# Mutating a minibinder against an Eco29kI family endonuclease

The starting design was a 63-residue minibinder with an N-terminal helix followed by strands and loops. It had no confidently modelled position on its target, a bacterial restriction endonuclease of the Eco29kI family. All structures and binding effects described here were computed, and none were measured.

Target: MLRHDAEKLPPAEVFPGAGIYAIYYRGKLPLYGPLVAANAKRWRFPIYVGKATPPGGRKGKHFADEAPLTSSVYKRLQEHAESISQTKDLNLDDFRCRHLFVDEIWISLAESLLIDITQPVWNCVLDGFGNHPVGKQRSEGQRPTWDTLHPGREWARDLSANRLTPSDLISRVTEHLREFFAHPPDMDALLPR

Starting design: MSEEARREFARALYIAFEYGYNLVLLRNKDDGSLYVRLYDPDFGDPDDFLDDDYEIEISIDPQ

Modelled complex:
Amino acid sequence: MLRHDAEKLPPAEVFPGAGIYAIYYRGKLPLYGPLVAANAKRWRFPIYVGKATPPGGRKGKHFADEAPLTSSVYKRLQEHAESISQTKDLNLDDFRCRHLFVDEIWISLAESLLIDITQPVWNCVLDGFGNHPVGKQRSEGQRPTWDTLHPGREWARDLSANRLTPSDLISRVTEHLREFFAHPPDMDALLPR
Amino acid sequence: MSEEARREFARALYIAFEYGYNLVLLRNKDDGSLYVRLYDPDFGDPDDFLDDDYEIEISIDPQ
Repeated sequence: MLRHDAEKLPPAEVFPGAGIYAIYYRGKLPLYGPLVAANAKRWRFPIYVGKATPPGGRKGKHFADEAPLTSSVYKRLQEHAESISQTKDLNLDDFRCRHLFVDEIWISLAESLLIDITQPVWNCVLDGFGNHPVGKQRSEGQRPTWDTLHPGREWARDLSANRLTPSDLISRVTEHLREFFAHPPDMDALLPR
Repeated sequence: MSEEARREFARALYIAFEYGYNLVLLRNKDDGSLYVRLYDPDFGDPDDFLDDDYEIEISIDPQ
């Protein structure tokens, strides 16, 4: 139990490996109040879930026992920390993260399942945080909803405004969090040791 | 993968995240059915506890 505490975002030391990760929030924005309350004793409900695959595809399949050549999870977490640091309203010190190492062929499934059970608002309501905008800049031409609600990232500043306003997004986030935390999944269904 | 199995895997994945367990997906050799198990890495390798009728399909490690 104590060996797997949530760690600083980004983690203090570079580490090798690919897999999935979760980012948690315990800040002061009233918008995220229900999430912060749910995380008061323990970092349990993520604000974001993501994945990091090895570069070059199937390298892990042939070298299962070898140390990964890249730091894919660490690099993604570092990029996310930078995104948060660029905003005007989020404070990086309010975030923590966890990760799991996952074999390449299962990474997408593991990410999808964790999203389904934890319903992170930055996956389910807002888009664009993970540097995975809905389509390319040229194809959509709109600022992601994440960057609309939490402005600061330089590359998003020059995009056309989203049709959804910050007020619209606040309403959507508020409703999502209210619905999810009205009947949260039982995260304390403990395994016997 | 059935919806029930997906839900079971999702719960196990969350527990592996929070409590630092190994998560393994076991395949029954006779009928190919899949089961999710959590192992405390302090108790040893999952292979040491494996019934002969099962093999490990996936092993997911907390680190």

Each candidate carried one mutation in the binder and was compared with the template, the best design up to that point.

## 1. F17S

The predicted effect of F17S, in the binder's helix, was negative. Neither the aromatic ring nor the small, polar serine gave a reliable pose, so no contact could explain the difference.

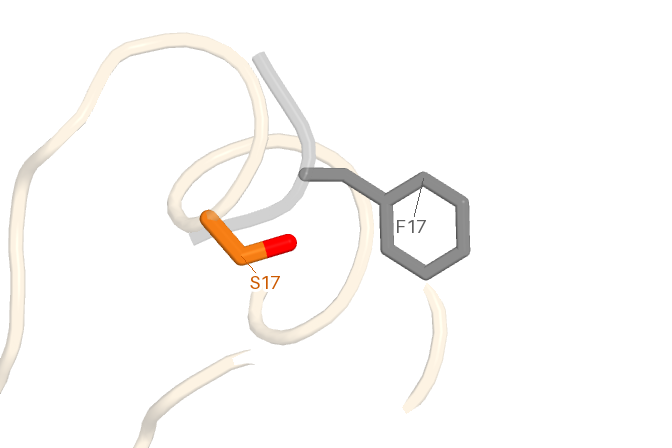
F17S with the old binder laid onto the new pose, old side chain gray and new orange; target residues, blue in these close-ups, are too distant to be drawn. Dashes in these pictures mark polar contacts in a single prediction; only those that persist from model to model count as bonds in the text.

## 2. F17Y

F17Y reduced predicted binding. Tyrosine kept the ring and added a hydroxyl, but the binder's placement stayed uncertain and the cause was unclear.

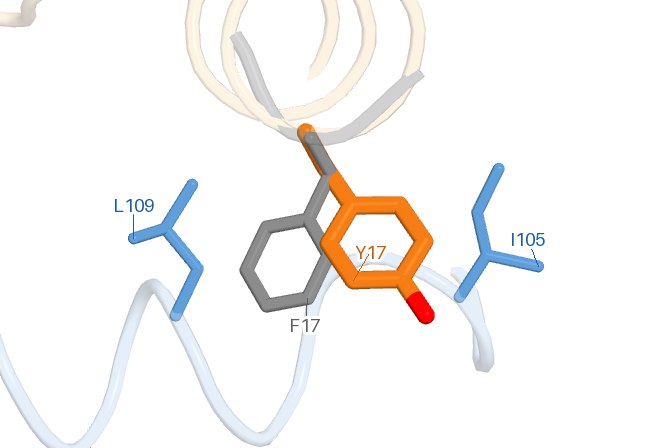
F17Y with the old binder laid onto the new pose, near target I105 and L109.

## 3. I58V

I58V, in the binder's third strand, was predicted to be tolerated. The model now placed V58 against target W106, but this brought no overall gain, and the starting design remained the template.

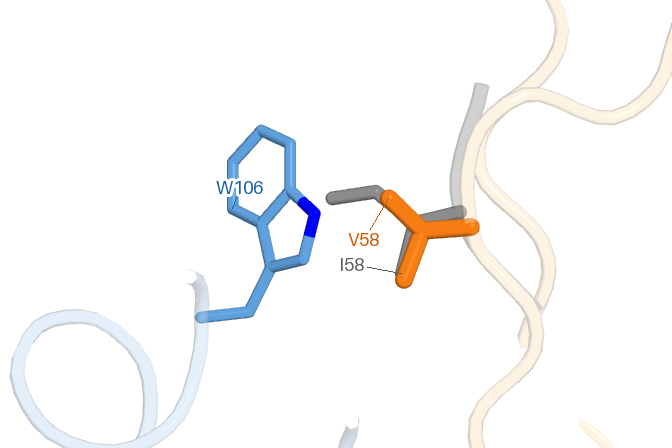
I58V beside target W106.

## 4. R11L

With R11L in the helix, the modelled interaction got stronger. Where the arginine design had lacked a dependable pose, L11 rested on target I117, M187 and L190. This greasy patch probably suited leucine better than a long, charged side chain. The candidate became the template.

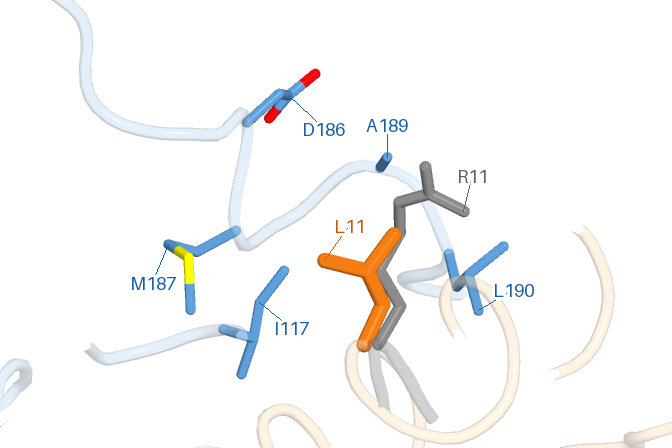
R11L with target I117, D186, M187, A189 and L190.

## 5. I58V

On the new template, I58V left predicted binding unchanged. Isoleucine and valine both lay against target W106, suggesting that the extra carbon mattered little. I58 was kept.

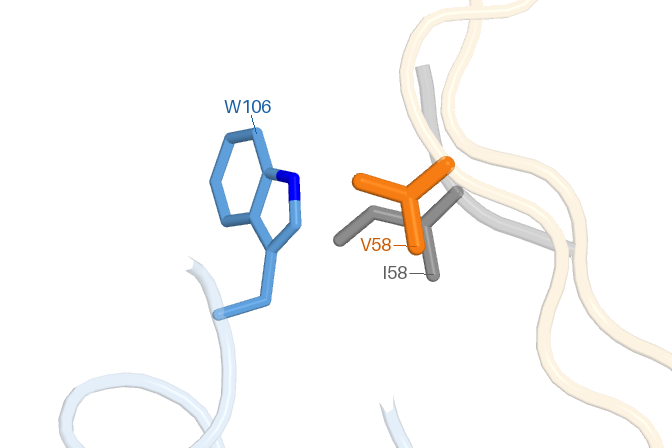
I58V next to target W106.

## 6. L11E

L11E was predicted to be damaging. Leucine had packed against target I117, M187 and L190, whereas the glutamate design could not be placed with confidence. Having fared worse with either charge, position 11 appeared to need a nonpolar side chain.

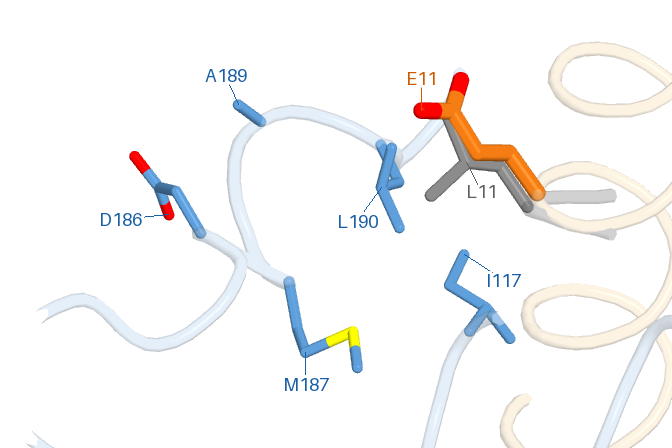
L11E with target I117, D186, M187, A189 and L190.

## 7. E18W

E18W made the modelled interaction much weaker. The helix residue E18 had formed a salt bridge with target R42, although it also lay near the like charge of target D188. With tryptophan, the pose became unreliable. Lost charge pairing was a plausible cause, perhaps compounded by bulk.

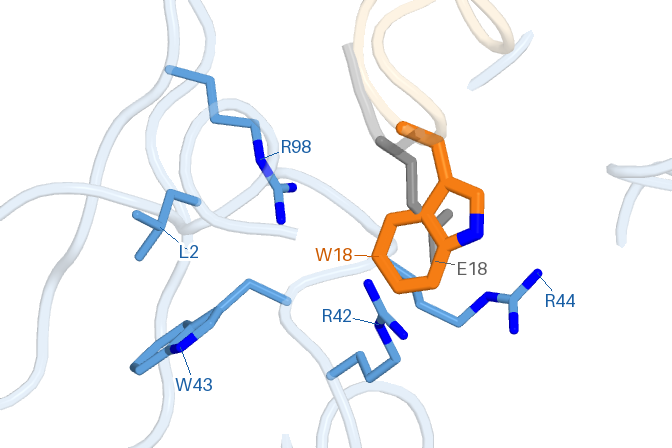
E18W with target L2, R42, W43, R44 and R98.

## 8. G20Q

Predicted binding was reduced by G20Q, in the loop after the helix. Glycine had only grazed target R3 and H4. Glutamine packed against target L2 and H4 and made a backbone hydrogen bond with L2.

Nearby, however, binder F17 lost its backbone hydrogen bond to target H4, and binder Y19 traded packing on target R42 and D188 for R3. The new contacts may have come at the cost of a local arrangement that flexible glycine allowed.

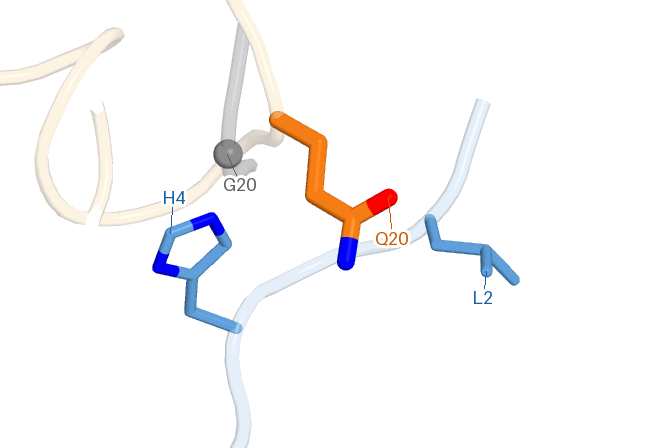
G20Q with target L2 and H4.

## 9. E18L

E18L had a negative predicted effect. Leucine could not replace the salt bridge to target R42, and the binder again lacked a trustworthy pose. Since a smaller nonpolar residue also did poorly, bulk alone seemed unlikely to account for the tryptophan result. This arginine-rich region probably favored an acid.

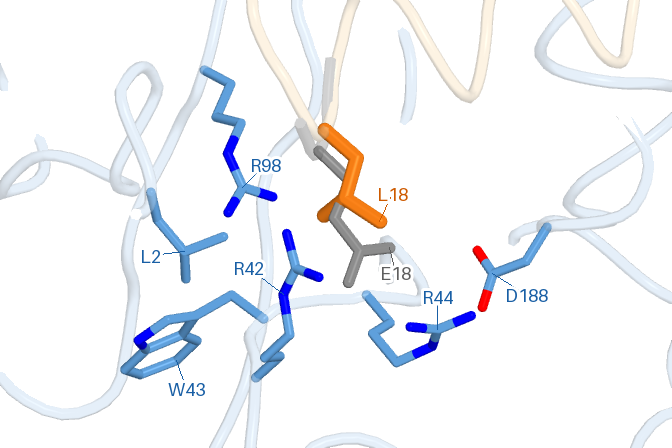
E18L with target L2, R42, W43, R44, R98 and D188.

## 10. F17H

F17H sharply reduced predicted binding. In the template, F17 sat among target I20, Y21, A22, R98, H99, L100 and L114, with its backbone hydrogen-bonded to H4 and R98. Histidine left no convincing pose. Its polar ring was probably a poor match for this largely hydrophobic pocket, consistent with the earlier serine and tyrosine results.

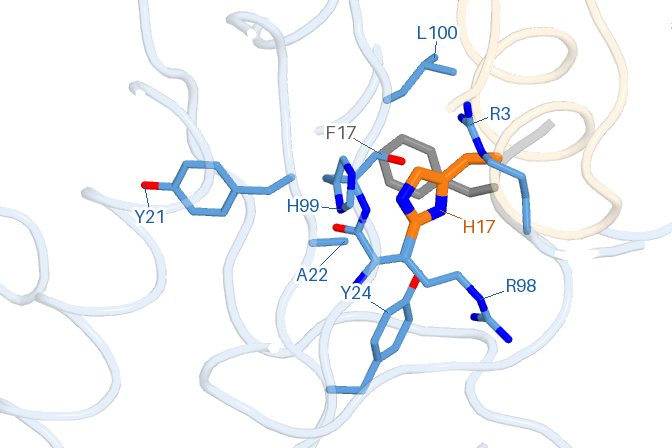
F17H with target R3, Y21, A22, Y24, R98, H99 and L100.

## 11. I58T

The modelled interaction got much stronger with I58T. Threonine kept the packing against target W106 and added a hydrogen bond to target D103. Valine has nearly the same shape and had brought no gain, which pointed to the hydroxyl as the useful feature.

Elsewhere, binder F9 gained contact with target L109, and binder R6 lost a salt bridge to target D116. The template now carried R11L and I58T.

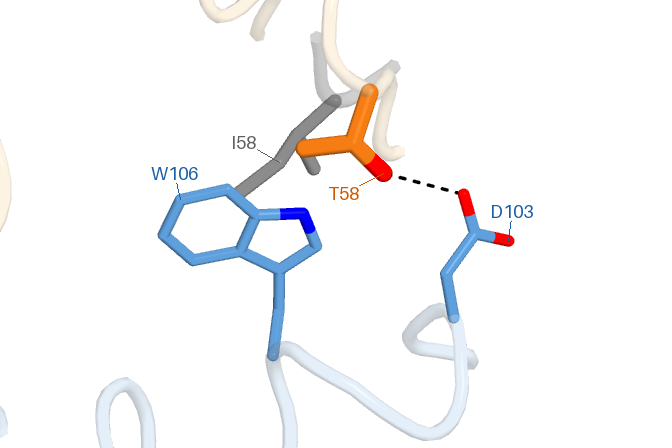
I58T with target D103 and W106.

## 12. Y14F

Y14F, in the helix, was predicted to be tolerated. Tyrosine had touched target M187 and hydrogen-bonded to the backbone of target R44. Phenylalanine gave up that bond but packed against target R44, F45, T118 and M187, which may have compensated. Binder E18 also swapped its salt bridge with target R98 for one with R44. With no net gain, Y14 stayed.

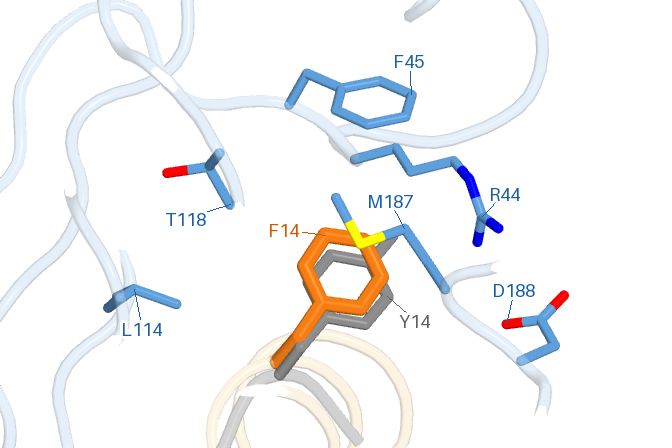
Y14F with target R44, F45, L114, T118, M187 and D188.

## 13. R6F

The predicted effect of R6F, early in the helix, was negative. Phenylalanine kept arginine's contact with target L113 and also reached L109. Farther away, binder I15 lost contact with target D188, and binder L38 with target P192. The rigid ring may have shifted the binder, though the local contacts offered no explanation.

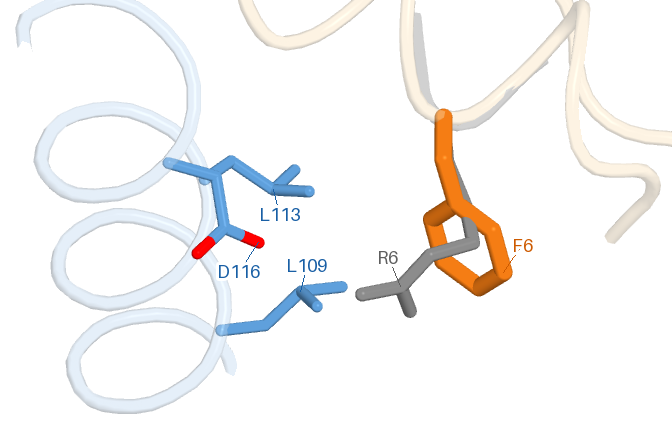
R6F with target L109, L113 and D116.

## 14. L13M

L13M was predicted to be highly damaging. In the helix, leucine had packed against target A110 and L113, and methionine extended this to L114. Binder D61 gained a backbone hydrogen bond with target F101, but binder F9 came off target L109 and binder P62 off target L100. The longer side chain may have disturbed how the helix sat, although these changes did not clearly explain so large a loss.

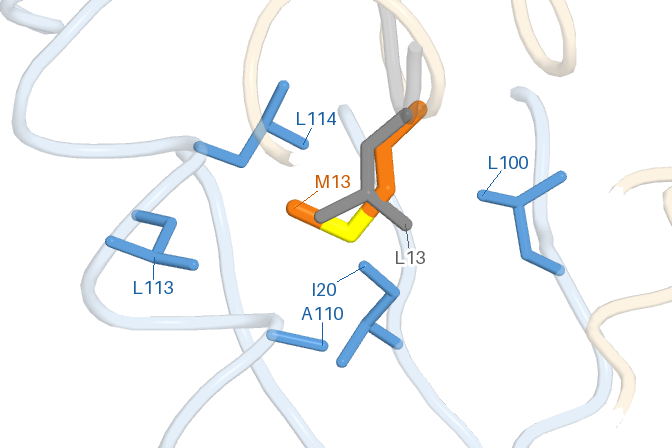
L13M with target I20, L100, A110, L113 and L114.

## 15. Y14E

Y14E weakened the modelled interaction. Glutamate still touched target M187 but lost the hydrogen bond to the R44 backbone. Binder E18 and Y19 gained polar contacts with target R44, while binder F9, L11 and L13 each lost some hydrophobic packing. Given the phenylalanine result, losing the ring or adding a charge probably mattered more than losing the hydrogen bond.

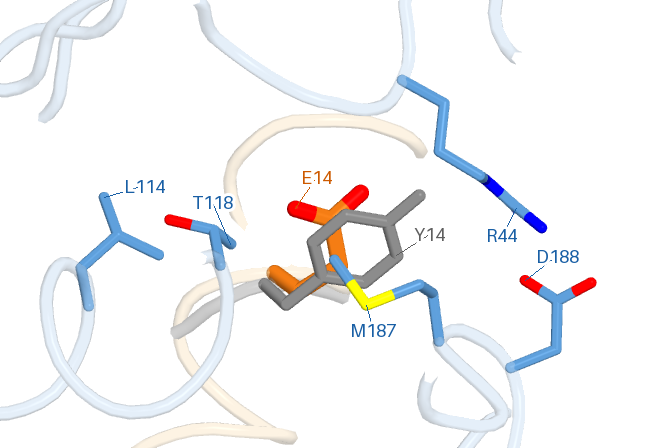
Y14E with target R44, L114, T118, M187 and D188.

## 16. Y21F

Y21F, in the loop beyond the helix, reduced predicted binding. Tyrosine had lain against target L191 and P192, and phenylalanine kept only P192. Binder L13 also lost contact with target L113, among other shifts. The hydroxyl may have helped position the ring, although no hydrogen bond from it was seen.

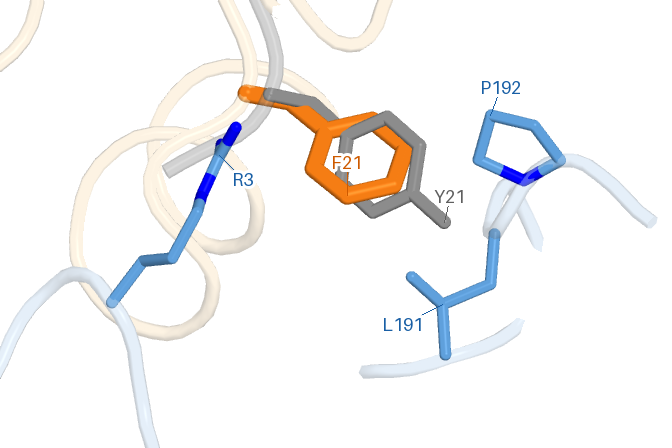
Y21F with target R3, L191 and P192.

## 17. R6L

Predicted binding was unchanged by R6L. Like phenylalanine, leucine added target L109 to the existing L113 contact, while gains and losses elsewhere seemed to balance. Reaching L109 from here was apparently not enough to help, and R6 was retained.

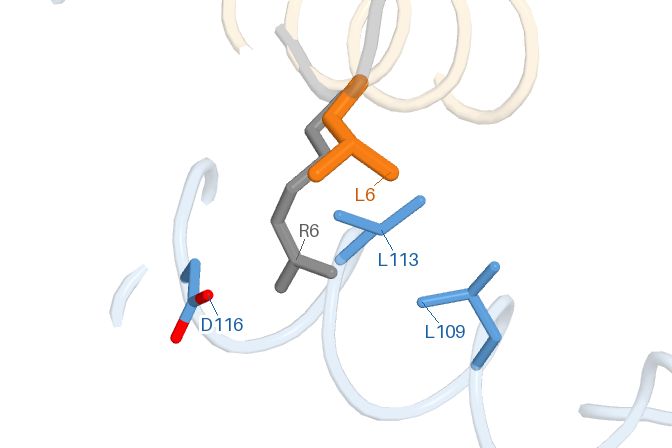
R6L with target L109, L113 and D116.

## 18. F17M

F17M improved predicted binding. Methionine kept the packing on target I20, Y21, A22, R98, H99 and L100, but lost the L114 contact and the backbone hydrogen bonds to H4 and R98. Binder Y14 now packed against target L114 and T118, and binder E18 lost its salt bridge with target R42 while gaining a hydrogen bond to target Y24.

Unlike the polar replacements, methionine kept the position hydrophobic, and its flexibility may have let its neighbors settle better. The mutation was carried forward.

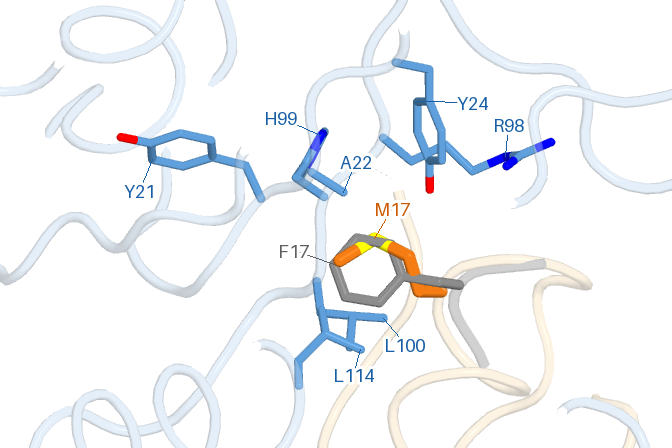
F17M with target Y21, A22, Y24, R98, H99, L100 and L114.

## The final design

The best design combined R11L, I58T and F17M. Its predicted binding was greatly improved over the start, and its interface was modelled with confidence.

Final design: MSEEARREFALALYIAMEYGYNLVLLRNKDDGSLYVRLYDPDFGDPDDFLDDDYEIETSIDPQ

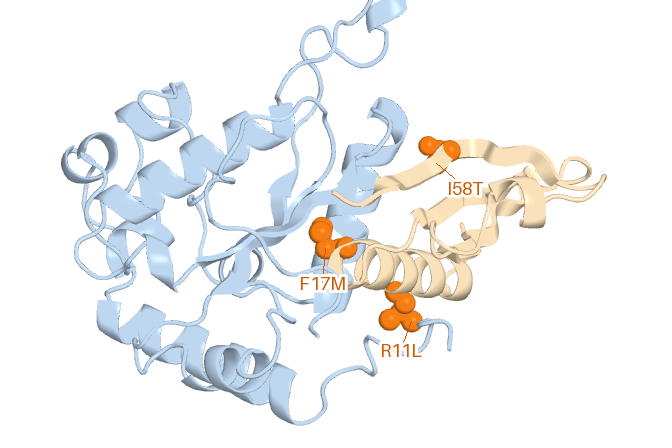
The whole final complex, with the target pale blue, the binder pale orange and the side chains that differ from the start as orange spheres.

## What the predictions favor

The predictions favored a binder helix with a hydrophobic face, laid against target W106 to T118 and the tail around M187. On the binder, F9, A10, L11, L13 and Y14 supplied much of this packing. Position 11 did best with leucine rather than a charge, position 13 with leucine rather than methionine, and position 14 with an aromatic ring. Position 17 suited a flexible, nonpolar methionine in the pocket around target A22 and L100.

Polar groups were favored where they had partners. Binder E18 ended up paired with target R98 and Y24, and binder T58 hydrogen-bonded to target D103 while packing on W106. Binder D61 and Q63 added backbone hydrogen bonds to target F101 and H99, though neither was mutated. After the helix, G20 and Y21 were preferred to the replacements tried.

The models argued against polar residues at binder position 17, glutamate at 11 or 14, nonpolar replacements at 18, and phenylalanine at 6. Extra local contacts were not enough on their own: at 6, 13 and 20, larger contact patches came with lost packing elsewhere and weaker predicted binding when phenylalanine, methionine and glutamine, respectively, were introduced.